Researcher: What is the target, and where does the binder sit?

Modeller: It is the gamma subunit of a 2-oxoacid:ferredoxin oxidoreductase, or possibly one domain of it, from an unclassified Candidatus Omnitrophota organism. The site spans a strand, a helical surface and neighbouring loops. Every structure and binding outcome here is computed, not measured.

Researcher: The target sequence is: MTGKIICSGFGGQGIMVMGKFLSYVALEGDKFTTYLPTYGAEVRGGTAHCMVTISDNEIYSPYIAEADAVIVMNEPSMRKFENRIKKEGLLIINKSLVNAKTKRDDLKIVEVPFTDIAAKLGNIKCANTVALGTYFSISSIASKKDIYSVLNKMLAGLRPEIFEVNQKAIEEGFSYDKPR

The starting minibinder, of 73 residues, is: MEVELEIKDGNEVINFDVEGVEVELEPREKNGKPRAAVFLEKPPDDNYEIEVRIKVDGDVVRVTIRVTDLDEE

Co-folded model of the target and the binder:
Amino acid sequence: MTGKIICSGFGGQGIMVMGKFLSYVALEGDKFTTYLPTYGAEVRGGTAHCMVTISDNEIYSPYIAEADAVIVMNEPSMRKFENRIKKEGLLIINKSLVNAKTKRDDLKIVEVPFTDIAAKLGNIKCANTVALGTYFSISSIASKKDIYSVLNKMLAGLRPEIFEVNQKAIEEGFSYDKPR
Amino acid sequence: MEVELEIKDGNEVINFDVEGVEVELEPREKNGKPRAAVFLEKPPDDNYEIEVRIKVDGDVVRVTIRVTDLDEE
């Protein structure tokens, strides 16, 4: 399998952490991965993004021209990346901050209020973790065992409240998209 | 500029720089099957083309990283 994922949002929304988490989970699952963040003047202008490639096979480029999935945490990111998704690809949208609809009519669209969920959990900064939970639930790219192993490693040594809220955040993201 | 590394075993993180692009290479070995993650960090406002090739050759993972400065014509 090969998965090409772009994560994008405002600076300070933990976009780079999202990409590193994805890459570590891929590595935990015995896959190859590349992580390519994008910085520069555009970060001051509103968006940061990263490109993560995950594969059972050889990887030839970290750059993603056409993604399998895009996670957008704000409206500028949706506008920037909605045309960078393959036909029938996955667009995951932070409904808390994106009021507009994509102009694409050939995508799988998932809208979740990640920021509102994170705020209800007591830490708005974990919205990125909620979004990752949704991505993992839909993509089935990794086992829960590997996801939680990486989450626990990345949260090791942090204050207990930060640890607890991120565990709740990933679980909320994972369960939100399931029928009740 | 191009850098090639060959990883045979171990889990030691390898950090290096190619033309101002910071690279962190994280090898893994599980059940005799080598794996690697390549984390890239580039300087802000620089115009670079980055190529990364990760290839398995038997019990070895070969990682090739090429960085081209696009300010050159």

Each round makes swaps in the template, the best design so far. How does binding shift, if at all, with binder Arg53 to Lys?

Modeller: It is predicted to stay about level. Both side chains rest against target Tyr60 from binder strand 5, so either long, positive residue seems to serve. The template keeps Arg53.

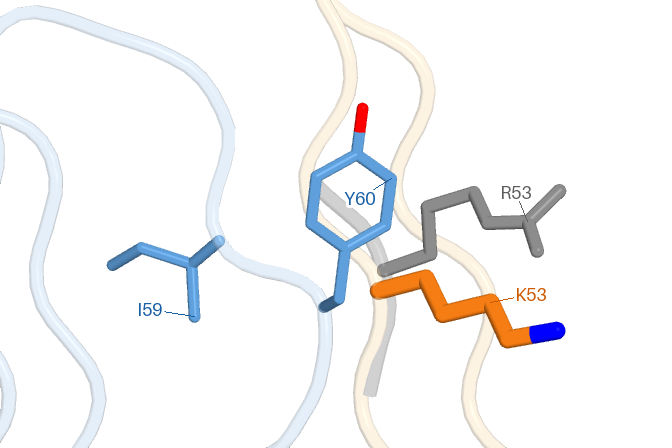
Binder Arg53 to Lys near target Ile59 and Tyr60, with the old side chain gray, the new one orange and target residues blue. Dashes in these pictures mark polar contacts in a single prediction; the description keeps to bonds found in a majority of the models.

Researcher: What do Leu40 to Met and Glu51 to Leu do to complex formation?

Modeller: It is predicted to be disfavoured. Binder Leu40, on strand 4, pairs its backbone with target Tyr35 and packs against target Leu36 and Pro62, while binder Glu51 only grazes that proline. The variant cannot be placed reliably, so its contacts are unknown and neither swap can be singled out. Both are dropped.

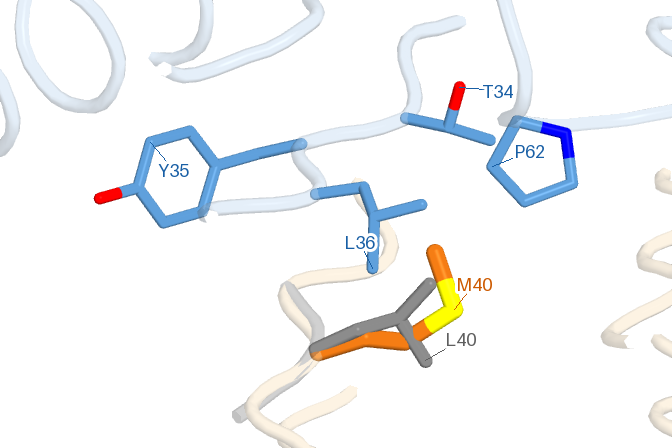
Binder Leu40 to Met, with target Thr34, Tyr35, Leu36 and Pro62.

Researcher: Summarise the binding consequence of Arg28 to Val.

Modeller: Reduced binding is predicted, so Arg28 stays. This strand 3 position touches target Leu27 with either residue, but binder Glu41 loses its hydrogen bond to target Tyr39. The short valine may subtly change how the binder sits.

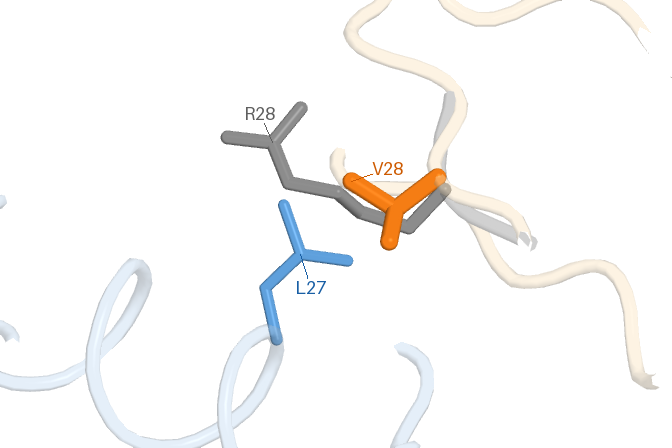
Binder Arg28 to Val beside target Leu27.

Researcher: Is Arg28 to Tyr with Leu40 to Ile worth pursuing?

Modeller: No, it is predicted to bind worse. The tyrosine reaches target Glu28 as well as Leu27, and the isoleucine retains leucine's contacts. Target Tyr39 gains a contact with binder Pro43 but loses its hydrogen bond with binder Glu41. The added packing evidently falls short, though the effects of the two swaps cannot be separated.

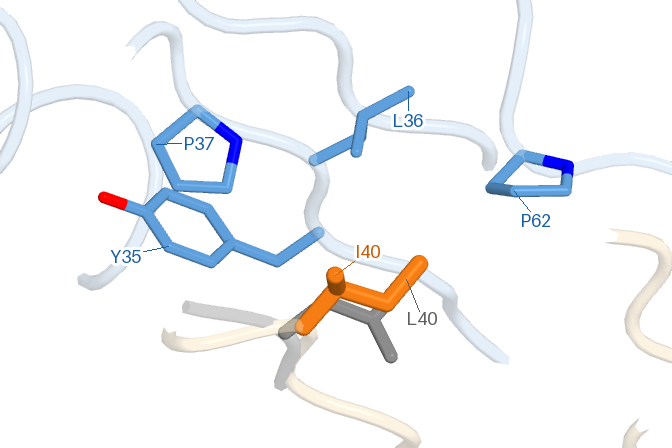
Binder Leu40 to Ile, with target Tyr35, Leu36, Pro37 and Pro62.

Researcher: Is binding lost or retained with Glu26 to Asn and Ala36 to Ser?

Modeller: Predicted binding declines, and the template stands. Binder Glu26, on strand 3, lies against target Tyr24 and hydrogen-bonds to it, while binder Ala36, on strand 4, pairs with the backbone of target Thr33. No dependable arrangement emerges for the variant, so contacts cannot show which swap matters.

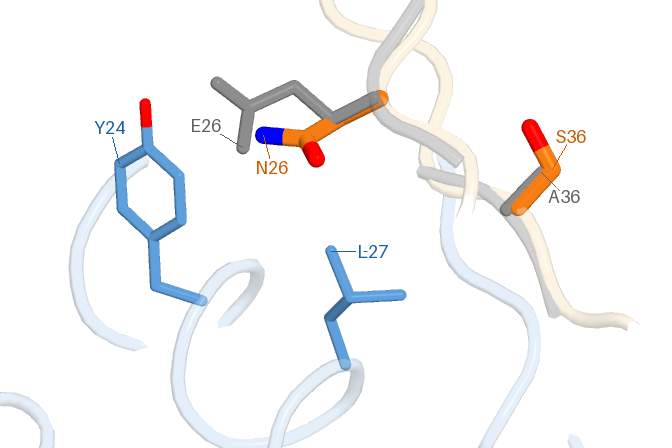
Binder Ala36 to Ser and Glu26 to Asn, with target Tyr24 and Leu27.

Researcher: True or false: Glu26 to Asp would boost affinity.

Modeller: False; predicted affinity stays about level. Aspartate keeps the charge but is one carbon shorter, and it trades the hydrogen bond and packing at target Tyr24 for contact with target Leu27. That exchange may roughly balance here. The template keeps Glu26.

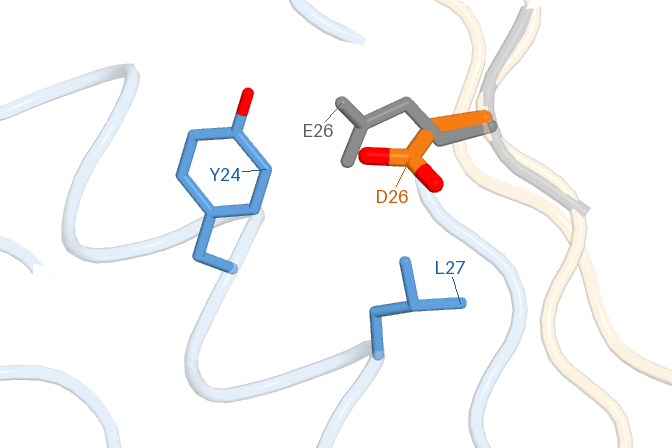
Binder Glu26 to Asp, with target Tyr24 and Leu27.

Researcher: How does binding shift with Lys55 to Val and Val56 to Glu?

Modeller: It is predicted to shift sharply upward, and this becomes the template. The strand 5 partners are unchanged: binder position 55 meets target Glu58, and position 56 meets target Phe32. These contacts do not explain the gain. Valine's preference for strands or the more negative charge might contribute, but neither swap can take the credit alone.

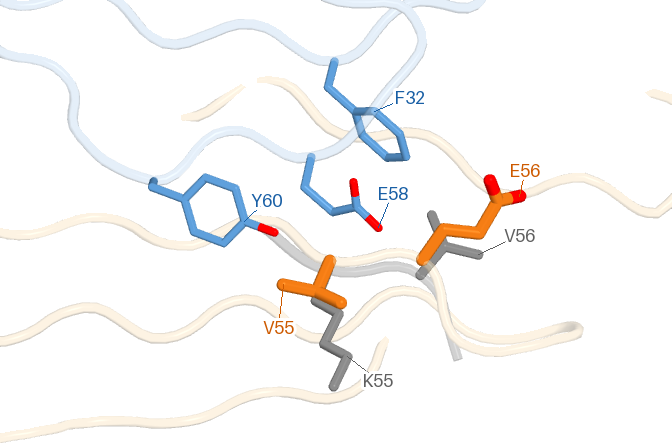
Binder Lys55 to Val and Val56 to Glu, with target Phe32, Glu58 and Tyr60.

Researcher: Predict the effect of Ala36 to Val on complex formation.

Modeller: It is predicted to be favoured, and Val36 joins the template. The backbone hydrogen bond to target Thr33 persists, with no new contact. Valine branches at its beta carbon and favours an extended backbone, so it may steady binder strand 4 for pairing with the target's strand.

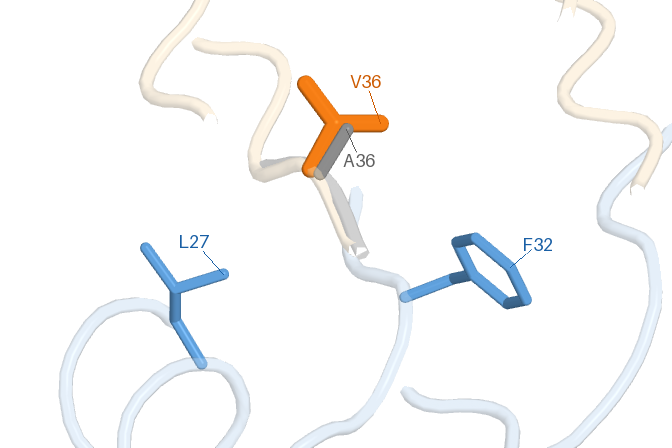
Binder Ala36 to Val, with target Leu27 and Phe32.

Researcher: What is the consequence of Ile54 to Val?

Modeller: Weaker predicted binding, so Ile54 stays. Both residues, on strand 5, lie against target Phe32 and Ile59 and pair with the latter's backbone. Binder Val38 even gains contact with target Thr34. The partners alone do not explain the decline, but valine, a carbon smaller, may fill this hydrophobic patch less well.

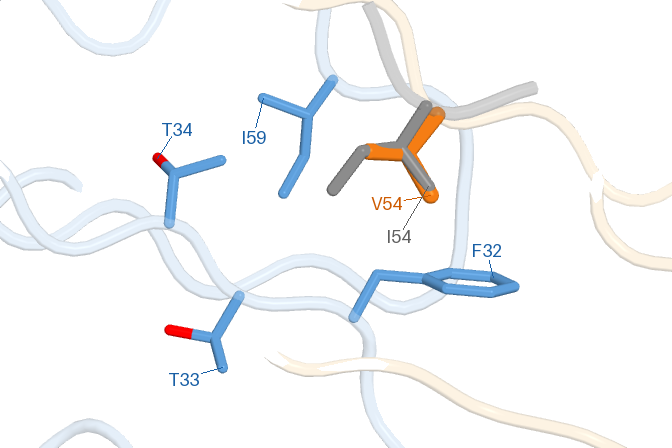
Binder Ile54 to Val, with target Phe32, Thr33, Thr34 and Ile59.

Researcher: Is Val38 to Ile worth pursuing?

Modeller: Not for binding, which is predicted to be about the same. This strand 4 position keeps its backbone hydrogen bonds to target Thr33 and Tyr35, and the larger side chain adds contact with target Thr34. Backbone pairing seems to be its main job. Val38 remains.

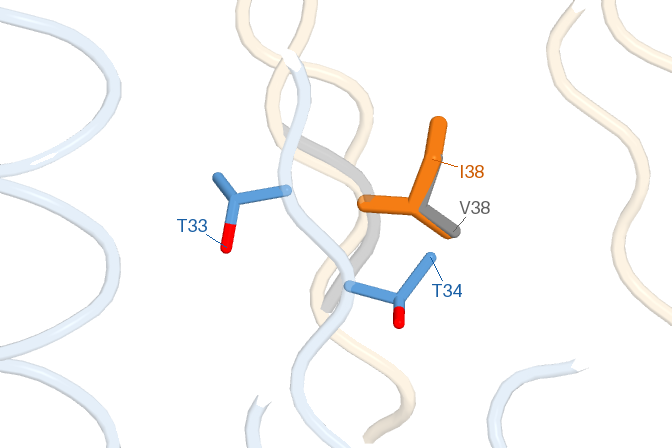
Binder Val38 to Ile, with target Thr33 and Thr34.

Researcher: Is binding lost or retained with Phe39 to Leu?

Modeller: It is predicted to be preserved. From strand 4, the phenylalanine covers target Lys20, Ser23 and Tyr24 on the helix, plus Tyr35. Leucine keeps all but Ser23, and binder Glu24 gains a hydrogen bond to target Tyr24. A sizeable hydrophobic residue may suffice without a ring, though the new bond could be compensating. The template keeps Phe39.

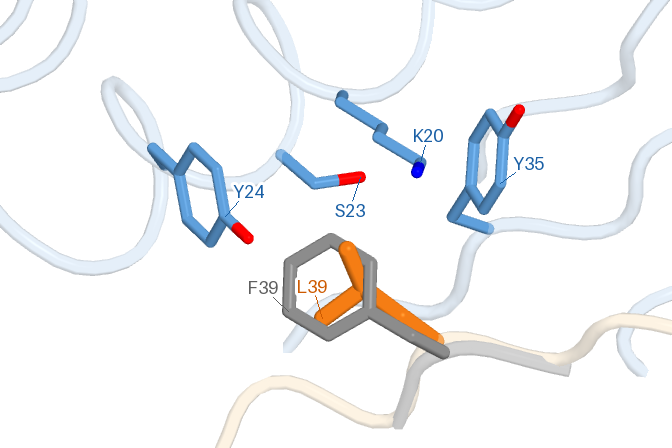
Binder Phe39 to Leu, with target Lys20, Ser23, Tyr24 and Tyr35.

Researcher: True or false: Val52 to Tyr with Glu56 to Lys would raise affinity.

Modeller: False; predicted affinity falls steeply, and both are dropped. On strand 5, binder Val52 nestles against target Thr34 and Pro62 and pairs with the backbone of target Ser61, while binder Glu56 touches target Phe32. The variant has no trustworthy placement. Tyrosine may be too bulky, the charge reversal may be unfavourable, or both.

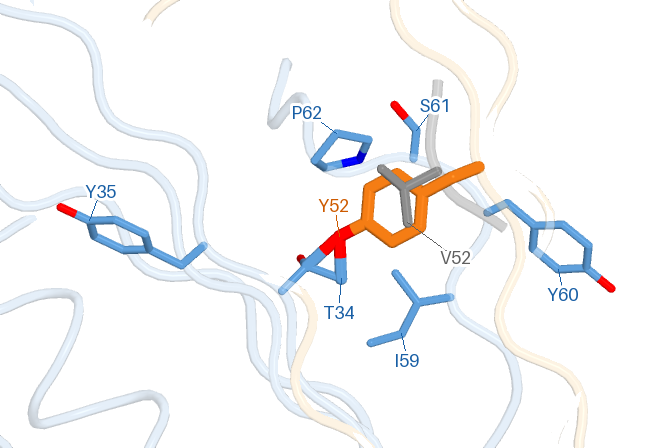
Binder Val52 to Tyr, with target residues including Thr34, Ser61 and Pro62.

Researcher: Does binding shift with Pro34 to Ser?

Modeller: It shifts upward in the prediction, and Ser34 enters the template. Either residue only brushes target Phe32, but binder Pro43, in a loop, now settles against target Leu36 and Pro37. Proline restricts the backbone and lacks an amide hydrogen, so replacing it with serine may let strand 4 and the following loop sit better.

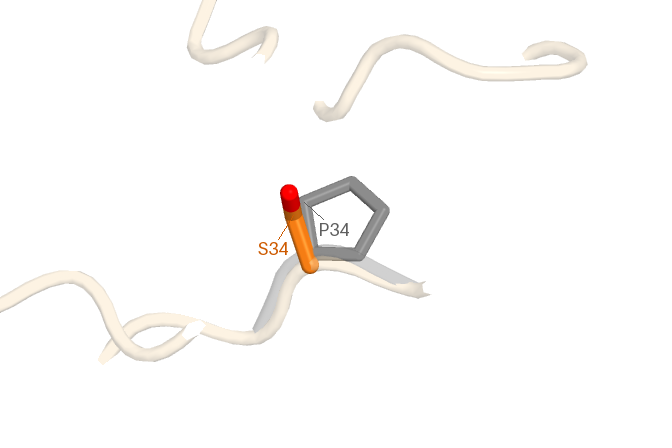
Binder Pro34 to Ser, with no target residue near enough to be drawn.

Researcher: How does Arg35 to Ala affect complex formation?

Modeller: It is predicted to be disfavoured, so Arg35 stays. From strand 4, the arginine hydrogen-bonds to the backbone of target Asp30 and lies along target Asp30, Lys31 and Phe32. Alanine loses that bond and the Phe32 contact, suggesting that reach and a polar tip matter. Binder Pro43 also loses its packing, and binder Ile50 its backbone hydrogen bond to target Tyr63.

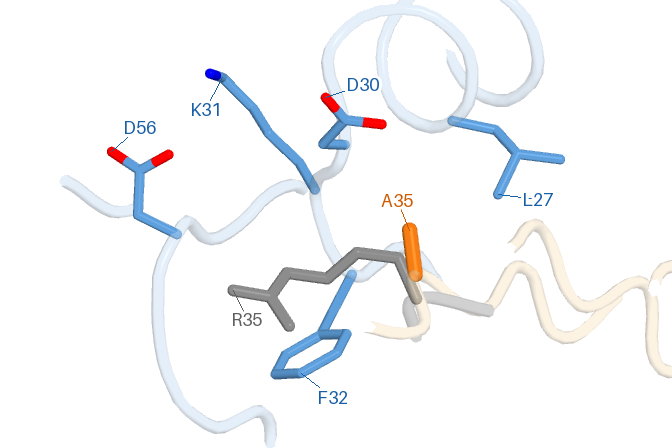
Binder Arg35 to Ala, with target residues including Asp30, Lys31 and Phe32.

Researcher: Summarise the effect of Lys30 to Arg with Arg53 to Lys.

Modeller: Essentially unaltered binding is predicted. On strand 3, binder Arg30 keeps lysine's salt bridge to target Asp30, adding packing there and a hydrogen bond to the backbone of target Glu28. Binder position 53 still meets target Tyr60. Either positive residue appears adequate at both positions, and neither swap is kept.

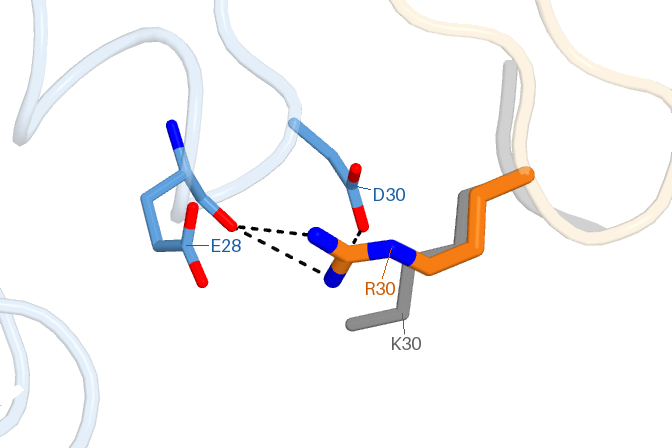
Binder Lys30 to Arg, with target Glu28 and Asp30.

Researcher: Is Glu26 to Asp worth pursuing on the present template?

Modeller: No, here it is predicted to bind worse. Binder Glu26 now spans target Tyr24 and Leu27, while aspartate reaches only Leu27. Binder Pro43 also leaves target Leu36, and binder Ile50 loses its bond to target Tyr63. What was earlier an exchange of contacts is now simply a loss, which may explain the different outcome.

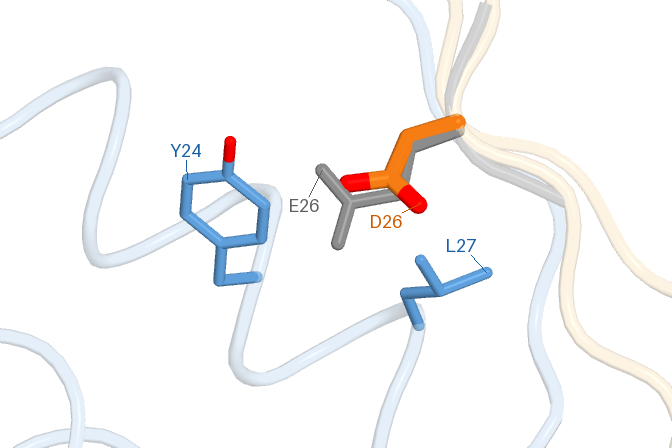
Binder Glu26 to Asp, with target Tyr24 and Leu27.

Researcher: Is binding lost or retained with Arg28 to Val on this template?

Modeller: Predicted binding declines again, so Arg28 stays. It now lies against target Leu27 and Glu28 and forms salt bridges with target Glu28 and Asp30, despite the nearby positive charge of target Lys153. Short, uncharged valine keeps only Leu27, probably a poor match for this acidic patch. The binder's Pro43 packing and Ile50 hydrogen bond also disappear.

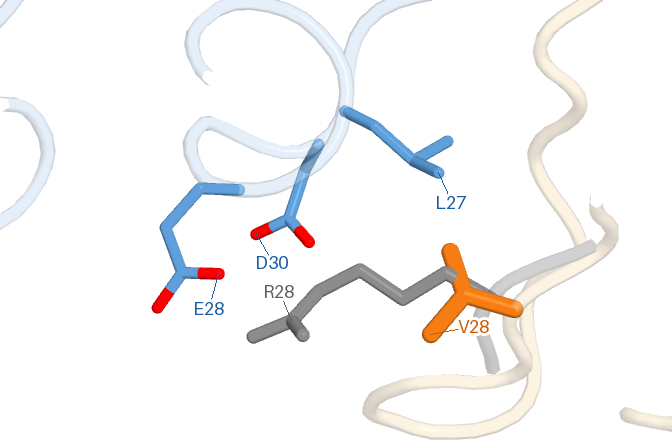
Binder Arg28 to Val, with target Leu27, Glu28 and Asp30.

Researcher: True or false: Glu26 to Asp with Ser34 to Leu would boost affinity.

Modeller: False; predicted affinity drops greatly, and neither swap is kept. The aspartate leaves target Tyr24 and scarcely reaches Leu27, while the leucine, like serine, only skims target Phe32. The binder shifts position: its Arg28 loses both packing and salt bridge with target Glu28, and its Glu41 loses a salt bridge with target Lys20. Aspartate alone costs less, so leucine probably adds to the damage, at least in this pairing.

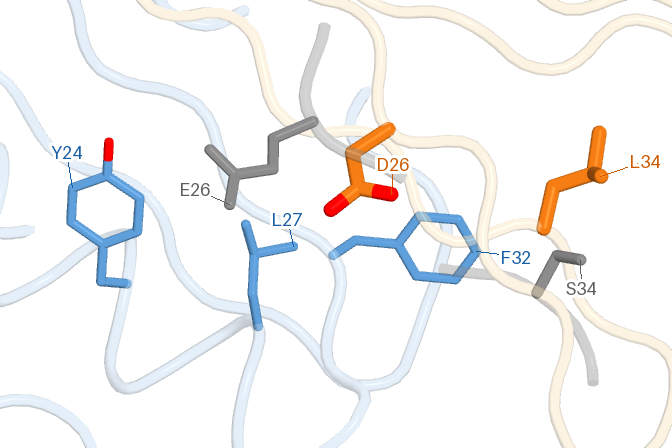
Binder Glu26 to Asp and Ser34 to Leu, with target Tyr24, Leu27 and Phe32.

Researcher: Which design is best overall?

Modeller: The one carrying Pro34 to Ser, Ala36 to Val, Lys55 to Val and Val56 to Glu. It is predicted to bind far better than the start, with a confidently modelled interface.

Its sequence is: MEVELEIKDGNEVINFDVEGVEVELEPREKNGKSRVAVFLEKPPDDNYEIEVRIVEDGDVVRVTIRVTDLDEE

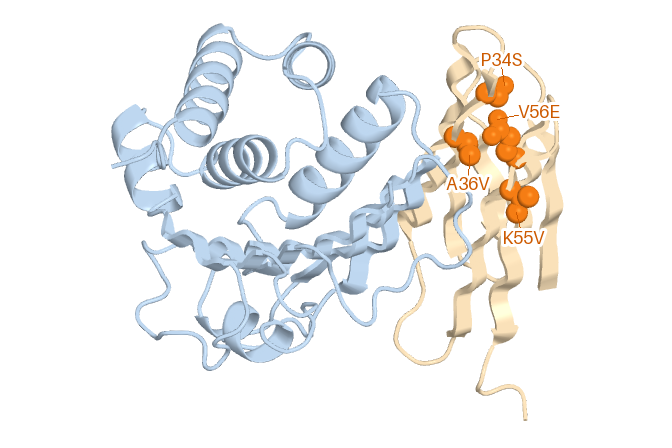
The final complex, with the target pale blue, the binder pale orange and side chains that differ from the start as orange spheres.

Researcher: What does this target want from a binder?

Modeller: The predictions favour backbone pairing along two stretches: binder Val36, Val38 and Leu40 with target Thr33 and Tyr35, and binder Val52 and Ile54 with target Ser61 and Ile59. They prefer valine to alanine at binder position 36, serine to proline at 34, and Val55 with Glu56 as a pair, although none of these residues gains a new partner.

They also favour fitted hydrophobic side chains: phenylalanine or leucine at binder position 39 against the target helix, and isoleucine at 54 against target Phe32 and Ile59. Around these, they favour long charged residues. Binder Arg28, Arg35 and either lysine or arginine at 30 serve the acidic patch of target Glu28 and Asp30, while binder Glu26 reaches target Tyr24 and binder Glu41 meets target Lys20.

The predictions argue against shortening binder residues 26, 28, 35 or 54. Leucine at 34, methionine or isoleucine at 40, tyrosine at 52 and lysine at 56 also warrant caution, though each appears only alongside another swap.